The binder covers a patch of limonene-1,2-epoxide hydrolase made of two helices, a strand and nearby loops, where methionine, leucine and phenylalanine side chains lie among polar ones.

Target sequence: MTPIETIEAFIAAWGEYDLEKIYSFMADDIEWTDIPLSTVRGIDQVRAKIAMFPGVEACGFETHHIAANGNVVLTERTDWFEMKGKRRTIRVMGTFELDEEGKIAKWRDYLDSAEFQREFGDLAGG

The starting design is a 64-residue minibinder with three helices: GESPREQAIKVAKELLNAPKVTEPEVRAGIRKLRELAKEEKDPNDIDFIRQPADFLSFLFLGDR

The predicted pose of the binder on its target:
């Protein structure tokens, strides 16, 4: 699969919220960062991060634009999540760096922190 | 007992999954997470424990 096809399939796995399929795209030593937060390192930390949050009822990454330069894939997306009975959205510019095995080794999402706080800030409160 | 990482996961899950939290509860949780990060010796786990503290501070308390 091309780098773009790999990331499109990864995005589709999020749309199904199939966690084991999502993890199957990730390198064991993956680095995953939501700017401005700290980086999660390694697949075990990725699993733990996802397990900390309230259950996702549904989600999808709506990809508006996608491009590749070698093993680096760039996306412009609107991501949405139904959590605690409310749909939340966040606009994202994302980068994915694939390793030689075609796994995602680095994933960085760049987002507006005020938008994120407005959309997700009541997760603990309901 | 529990490692600092295991304790941090428990603290974060309790706050993020609670139906309602108060500002004092969020602040106490952030303080506990930061204390756990100081106890952790593995640099990767220190960063991991700091992530939910930063997340809670950023989302619920603004730039704090």
């Amino acid at each position: 699969m091309t780098p773009i096809e790999t990331i499109e399939a990864f995005i589709a796995a999020w749309g199904e919220y199939d966690l084991e399929k999502i993890y199957s795209f990730m390198a064991d030593d993956i680095e995953w960062t939501d700017i401005p937060l700290s980086t999660v390192r390694g697949i075990d930390q990725v699993r733990a991060k996802i397990a900390m949050f309230p259950g996702v009822e549904a989600c999808g990454f709506e990809t508006h634009h996608i491009a590749a330069n070698g093993n680096v894939v760039l996306t412009e997306r609107t991501d949405w999540f139904e959590m605690k009975g409310k749909r939340r959205t966040i606009r994202v510019m994302g980068t994915f760096e694939l390793d030689e095995e075609g796994k995602i080794a680095k994933w960085r999402d760049y987002l507006d922190s005020a938008e994120f706080q407005r959309e997700f800030g009541d997760l603990a409160g309901g | 007992g529990e490692s600092p990482r295991e304790q941090a996961i428990k603290v974060a899950k309790e706050l993020l999954n609670a139906p309602k939290v108060t500002e004092p509860e969020v602040r106490a949780g952030i303080r506990k997470l930061r204390e756990l990060a100081k106890e952790e010796k593995d640099p990767n786990d220190i960063d991991f424990i700091r992530q939910p503290a930063d997340f809670l501070s950023f989302l619920f308390l603004g730039d704090r």

All structures and outcomes here are computed, not measured, with each mutation's effect inferred from how a model rates the predicted interface. Every variant is built on and compared with the best design so far, called the template. Residues belong to the binder unless marked as the target's.

## Position 34

What does R34K do in helix 2? The variant scores level with the template, which stays. Neither side chain has a steady contact with the target, and the positive charge is preserved.

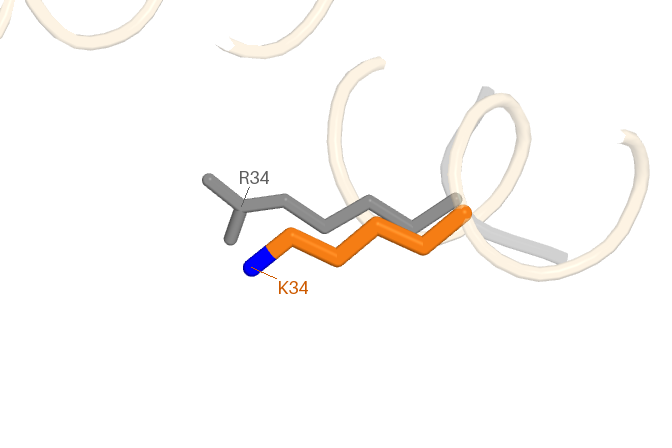
R34K, with the old side chain gray and the new one orange; target residues, blue in close-ups, are too distant to appear here. These views use one predicted model apiece and draw its polar contacts as dashes; some don't hold up in repeat predictions, and the text doesn't count them.

## Position 52

How does P52T fare in helix 3? It scores far above the template and replaces it. Both residues rest against target M52, but V21 gains a backbone hydrogen bond to target A124, and Q51 shifts its hydrogen bond from the backbone of target S38 to that of T39. Proline lacks the amide hydrogen that helices use, so removing it may let this helix settle better.

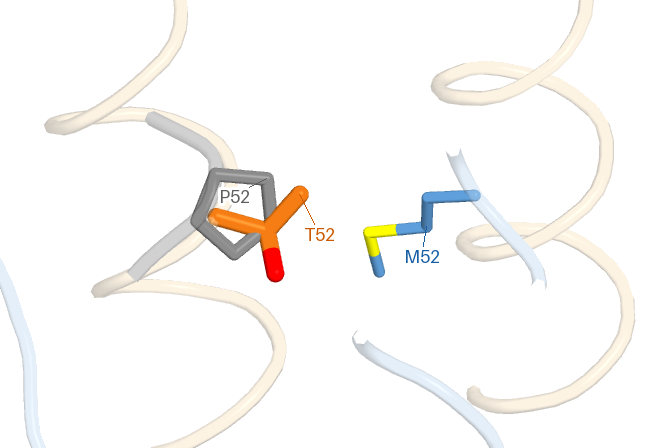
P52T beside target M52.

## Position 17

What follows from N17Y in helix 1? It ranks lower and is dropped. Asparagine touches target P54 and hydrogen-bonds to the backbone of target G55. Tyrosine bonds instead to the backbone of target A51 and F53 and lies against target F53 and P54. L16 loses its contact with target F53, suggesting that the ring displaces a useful neighbour.

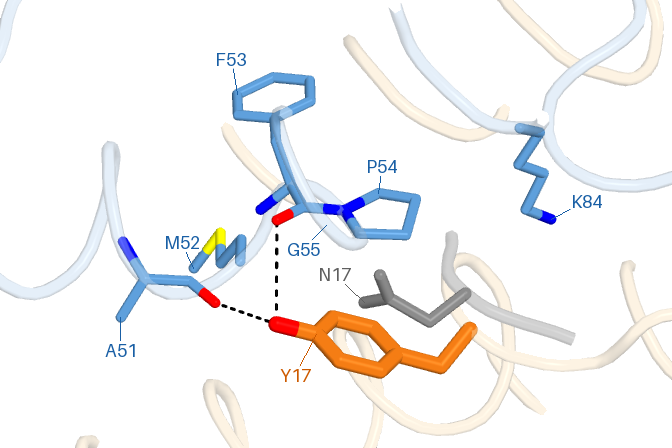
N17Y with target A51, M52, F53, P54 and G55.

## Positions 16 and 18

What about L16V/A18L, where helix 1 meets a loop? The pair is predicted to impair binding greatly and is discarded. Position 18 keeps its backbone hydrogen bond to target K84, while the shorter V16 touches target F53 but no longer M52. That loss is a plausible cause, though neither mutation is tested alone.

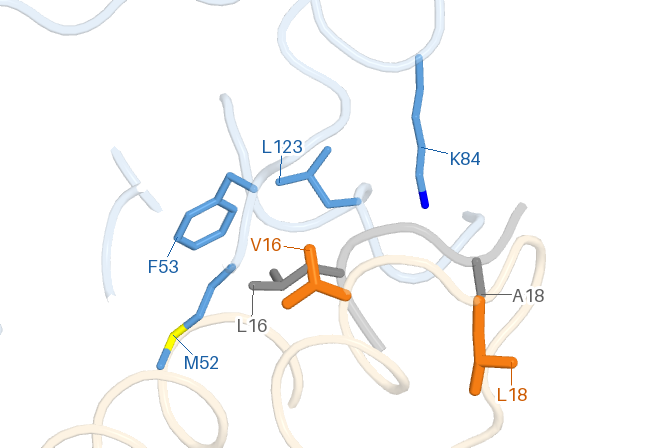
L16V/A18L with target M52, F53, K84 and L123.

## Position 9

Does I9T in helix 1 change the ranking? It ranks higher and becomes the template. Both side chains touch target A48, while K13 loses contact with target A51 and F55 with target L37. These contacts do not explain the gain.

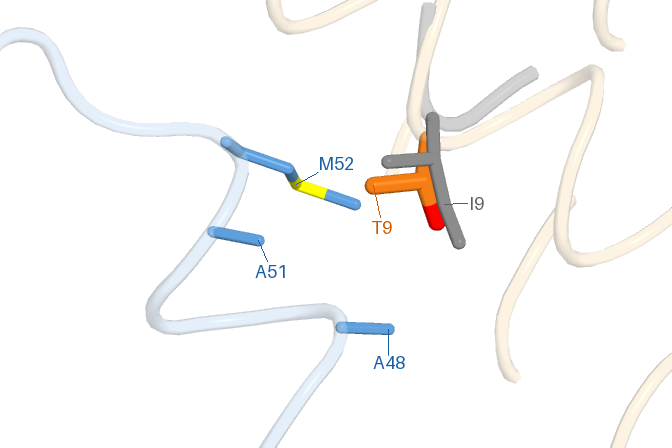
I9T near target A48, A51 and M52.

## Positions 12 and 13

How does helix 1 take A12L/K13R? The variant scores far below the template and is set aside. Both positions still meet target M52, and R13 adds target P54. Despite other new contacts, L16 and N17 lose their hold on target M52, and V21 its packing against target A124. The added bulk may unseat the helix.

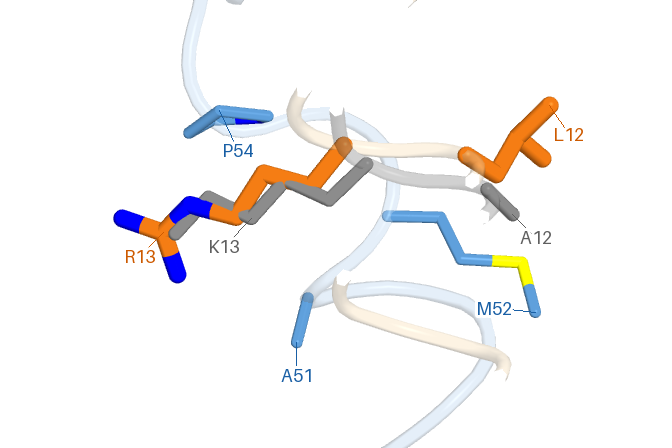
A12L/K13R with target A51, M52 and P54.

## Positions 9, 13, 45 and 58

What comes of T9I/K13I/D45L/F58E? It ranks far lower, so the template stands. The old residues touch target A48, M52, Q45 and, through F58, L37, S113 and Q117. The variant cannot be placed reliably, leaving its contacts unknown. It reverses the favourable I9T, but any of the four mutations could contribute.

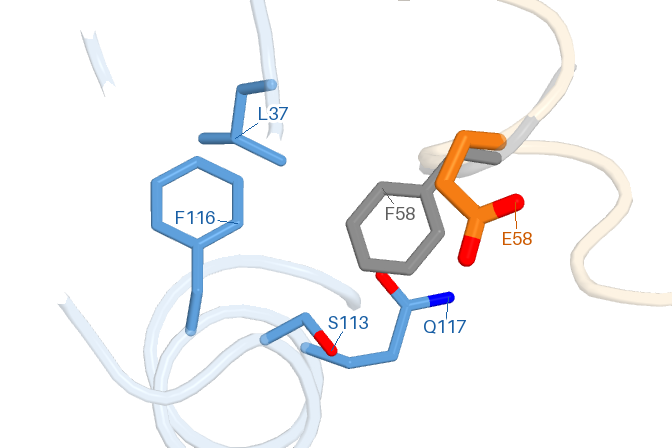
F58E with target L37, S113, F116 and Q117.

## Positions 5 and 45

Where does R5F/D45N land? It is predicted to improve binding, and both mutations are carried forward. In helix 1, R5 only grazes the target, whereas F5 lies against target Q45 and A48. In helix 3, N45 keeps the hydrogen bond to target Q45 without aspartate's charge. Either change could account for the gain.

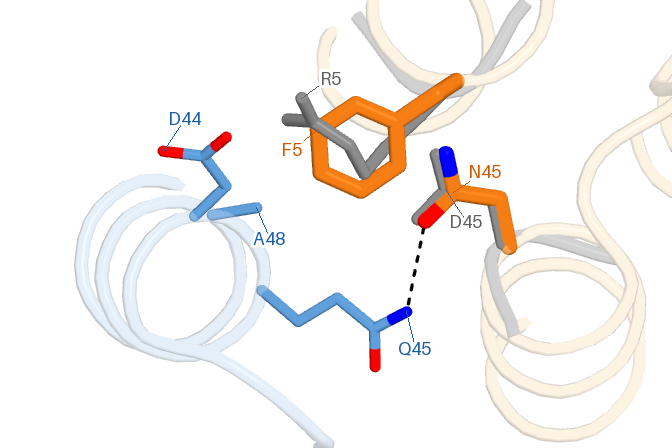
R5F/D45N with target D44, Q45 and A48.

## Positions 58 and 60

What is the effect of F58S/F60L in helix 3? It is expected to hurt and is not kept. L60 still touches target A124, but S58 merely brushes target Q117, where the ring covered target L37, S113 and Q117. Q51 also loses packing against target T39. The missing ring at 58 is a likely cause.

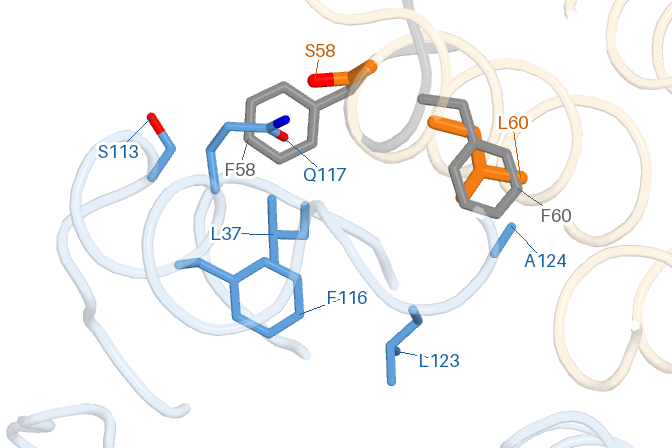
F58S/F60L with target L37, S113, Q117 and A124.

## Position 9 again

How does T9V compare? It ranks about the same, and threonine stays. Valine is similar in size and also touches target A48. Threonine's advantage over isoleucine may therefore come from being smaller rather than from its hydroxyl.

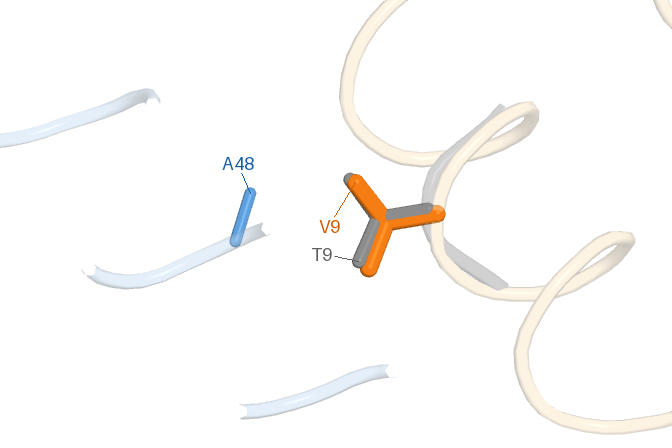
T9V beside target A48.

## Positions 5 and 55

What happens with F5I/F55Y? The variant scores far below the template and is rejected. I5 loses the ring's contacts with target Q45 and A48, and K13 comes away from target M52. In helix 3, Y55 still meets target L37, F53 and F116, but its hydroxyl may be costly among these nonpolar groups. The two effects cannot be separated.

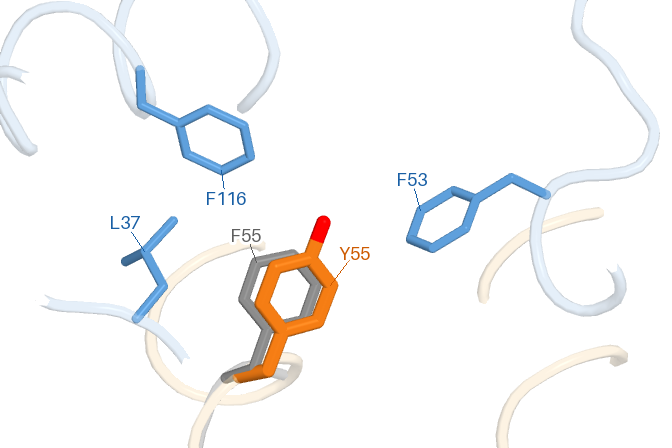
F55Y among target L37, F53 and F116.

## Positions 17, 19, 23 and 44

How does N17S/P19D/E23P/N44D fare, spanning all three helices and a loop? It ranks higher and becomes the template. S17 keeps contact with target P54 but drops a hydrogen bond to target M52. D44 keeps its backbone bond to target Q45 but leaves target R41. Position 19 still only skims the target, and 23 has no steady contact. K13 gains target P54, yet the contacts offer no clear explanation.

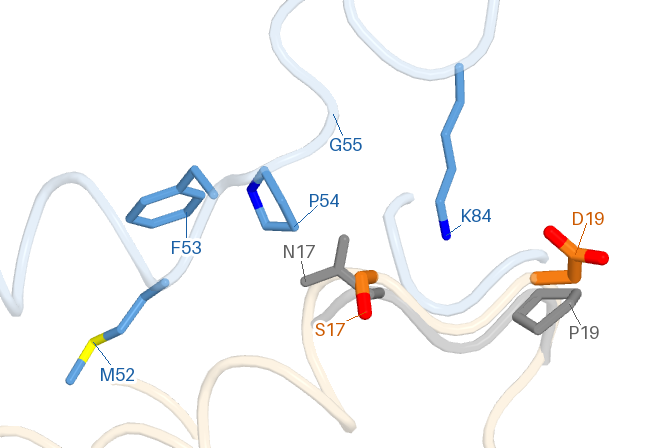
N17S/P19D with target M52, P54, G55 and K84.

## Positions 48 and 58

What does F48K/F58H do to helix 3? It is expected to hurt badly and is dropped. F48 had covered target V40, Q45, A48 and M52, and F58 target L37, S113 and Q117. No dependable complex emerges for the variant. Charged or polar groups probably substitute poorly for these nonpolar rings.

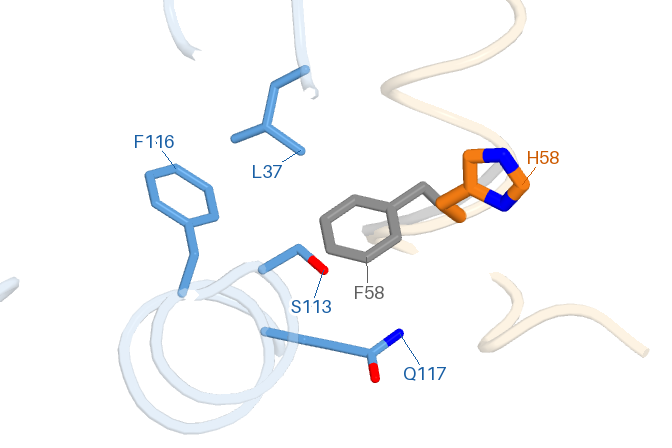
F58H laid onto the template's pose, with target L37, S113, F116 and Q117.

## Positions 47 and 48

And D47E/F48L, in the same helix? It ranks far lower, leaving the template unchanged. Position 47 gives up only a glancing contact with target R41. L48 retains target V40 and Q45 but loses A48 and M52, making the ring's removal the likelier cause.

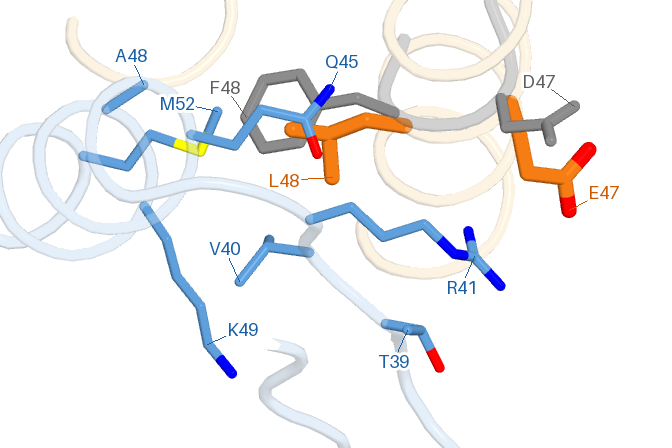
D47E/F48L with target V40, R41, Q45, A48 and M52.

## Position 20

Does K20R in the loop matter? Predicted binding is essentially unchanged, and lysine stays. Both positive side chains only skim the target around A124 and G125.

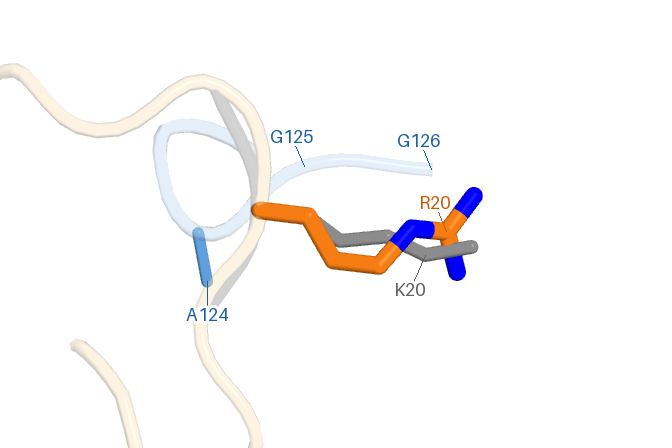
K20R near target A124, G125 and G126.

## Position 64

What does R64L do at the binder's C-terminus? It scores on a par with the template and is not adopted. Neither the charged nor the nonpolar side chain engages the target steadily.

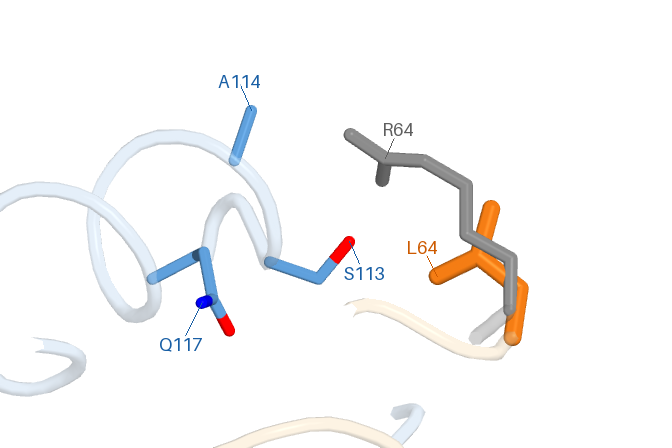
R64L with target S113, A114 and Q117.

## Position 51

How does helix 3 respond to Q51S? The ranking hardly moves, and glutamine is retained. Serine gives up packing against target S38 and T39 and a hydrogen bond to the latter's backbone, while the L59 backbone gains a bond to target Q117. The strand contacts may be dispensable, or their loss offset.

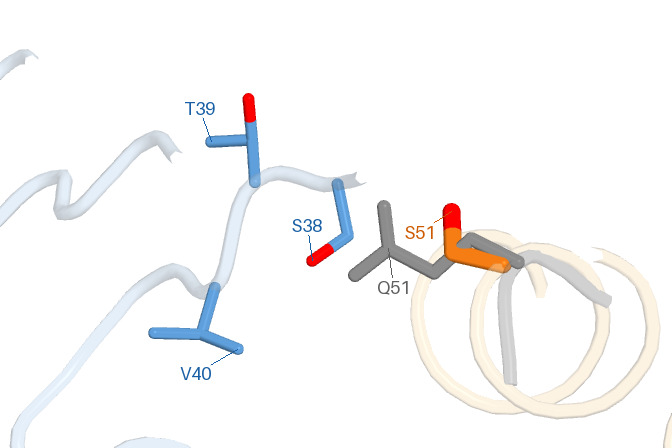
Q51S beside target S38, T39 and V40.

## Position 58

What does F58R do alone? It is predicted to impair binding, so phenylalanine stays. Arginine only brushes target L37 and Q117 and loses target S113, although L59 gains a backbone bond to target Q117. This single mutation supports the inference that the ring's packing matters.

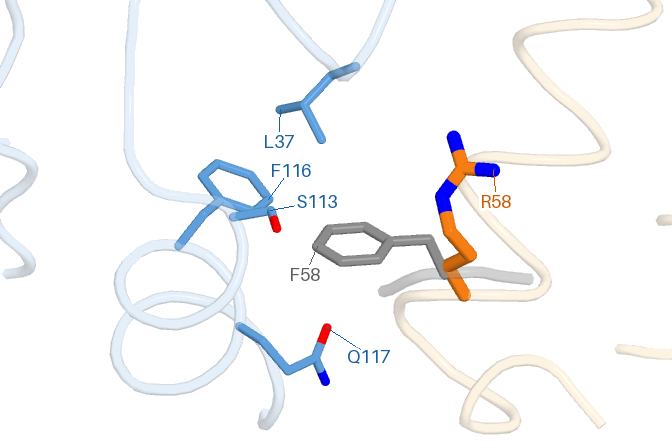
F58R with target L37, S113, F116 and Q117.

## Positions 14 and 24

Where does E14A/P24A, in helices 1 and 2, rank? It roughly ties with the template and is not carried forward. Neither position has a lasting target contact before or after.

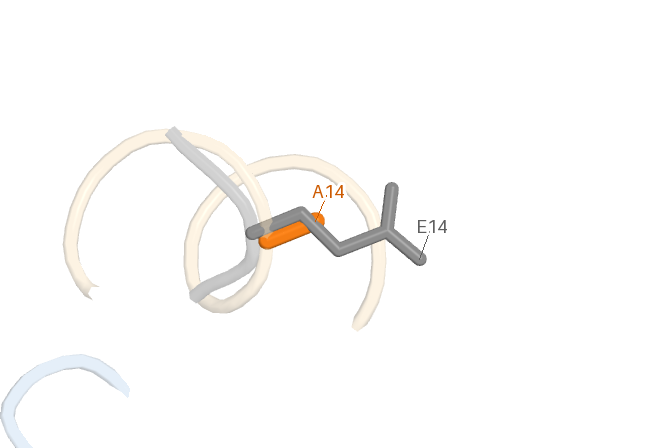
E14A, with no target residue near enough to draw.

## What this target wants

The best design carries R5F/I9T/N17S/P19D/E23P/N44D/D45N/P52T, ranks far above the start and has a confidently predicted interface.

Its sequence: GESPFEQATKVAKELLSADKVTPPEVRAGIRKLRELAKEEKDPDNIDFIRQTADFLSFLFLGDR

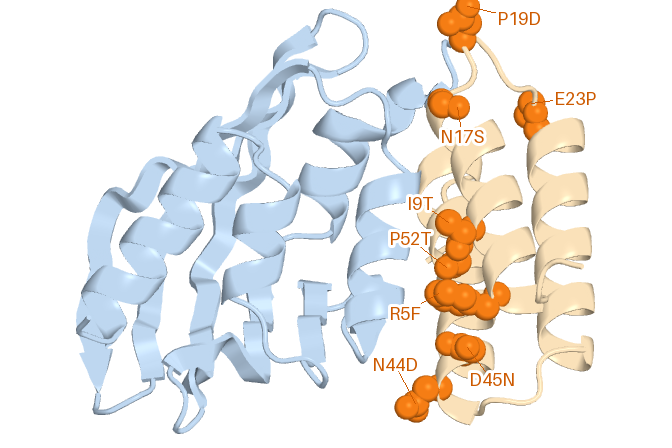
The final complex, with the target pale blue, the binder pale orange and side chains that differ from the start as orange spheres.

The predictions favor a largely nonpolar face formed by helices 1 and 3. A12, K13, L16, F48 and T52 surround target M52, while F55, F58, L59 and F60 cover the target helix running from S113 to A124. Single mutations give the clearest preferences: threonine over proline at 52, threonine or valine over isoleucine at 9, phenylalanine over arginine at 58, and a smaller polar residue over tyrosine at 17.

Combined mutations suggest, less firmly, phenylalanine at 5, 48 and 55, leucine at 16, alanine at 12 and a hydrogen-bonding side chain at 45. The predictions disfavor crowding target M52 from helix 1, shortening the nonpolar side chains that reach it, and making the interface rings polar or charged. They are largely indifferent to the substitutions tried at 14, 20, 24, 34, 51 and 64.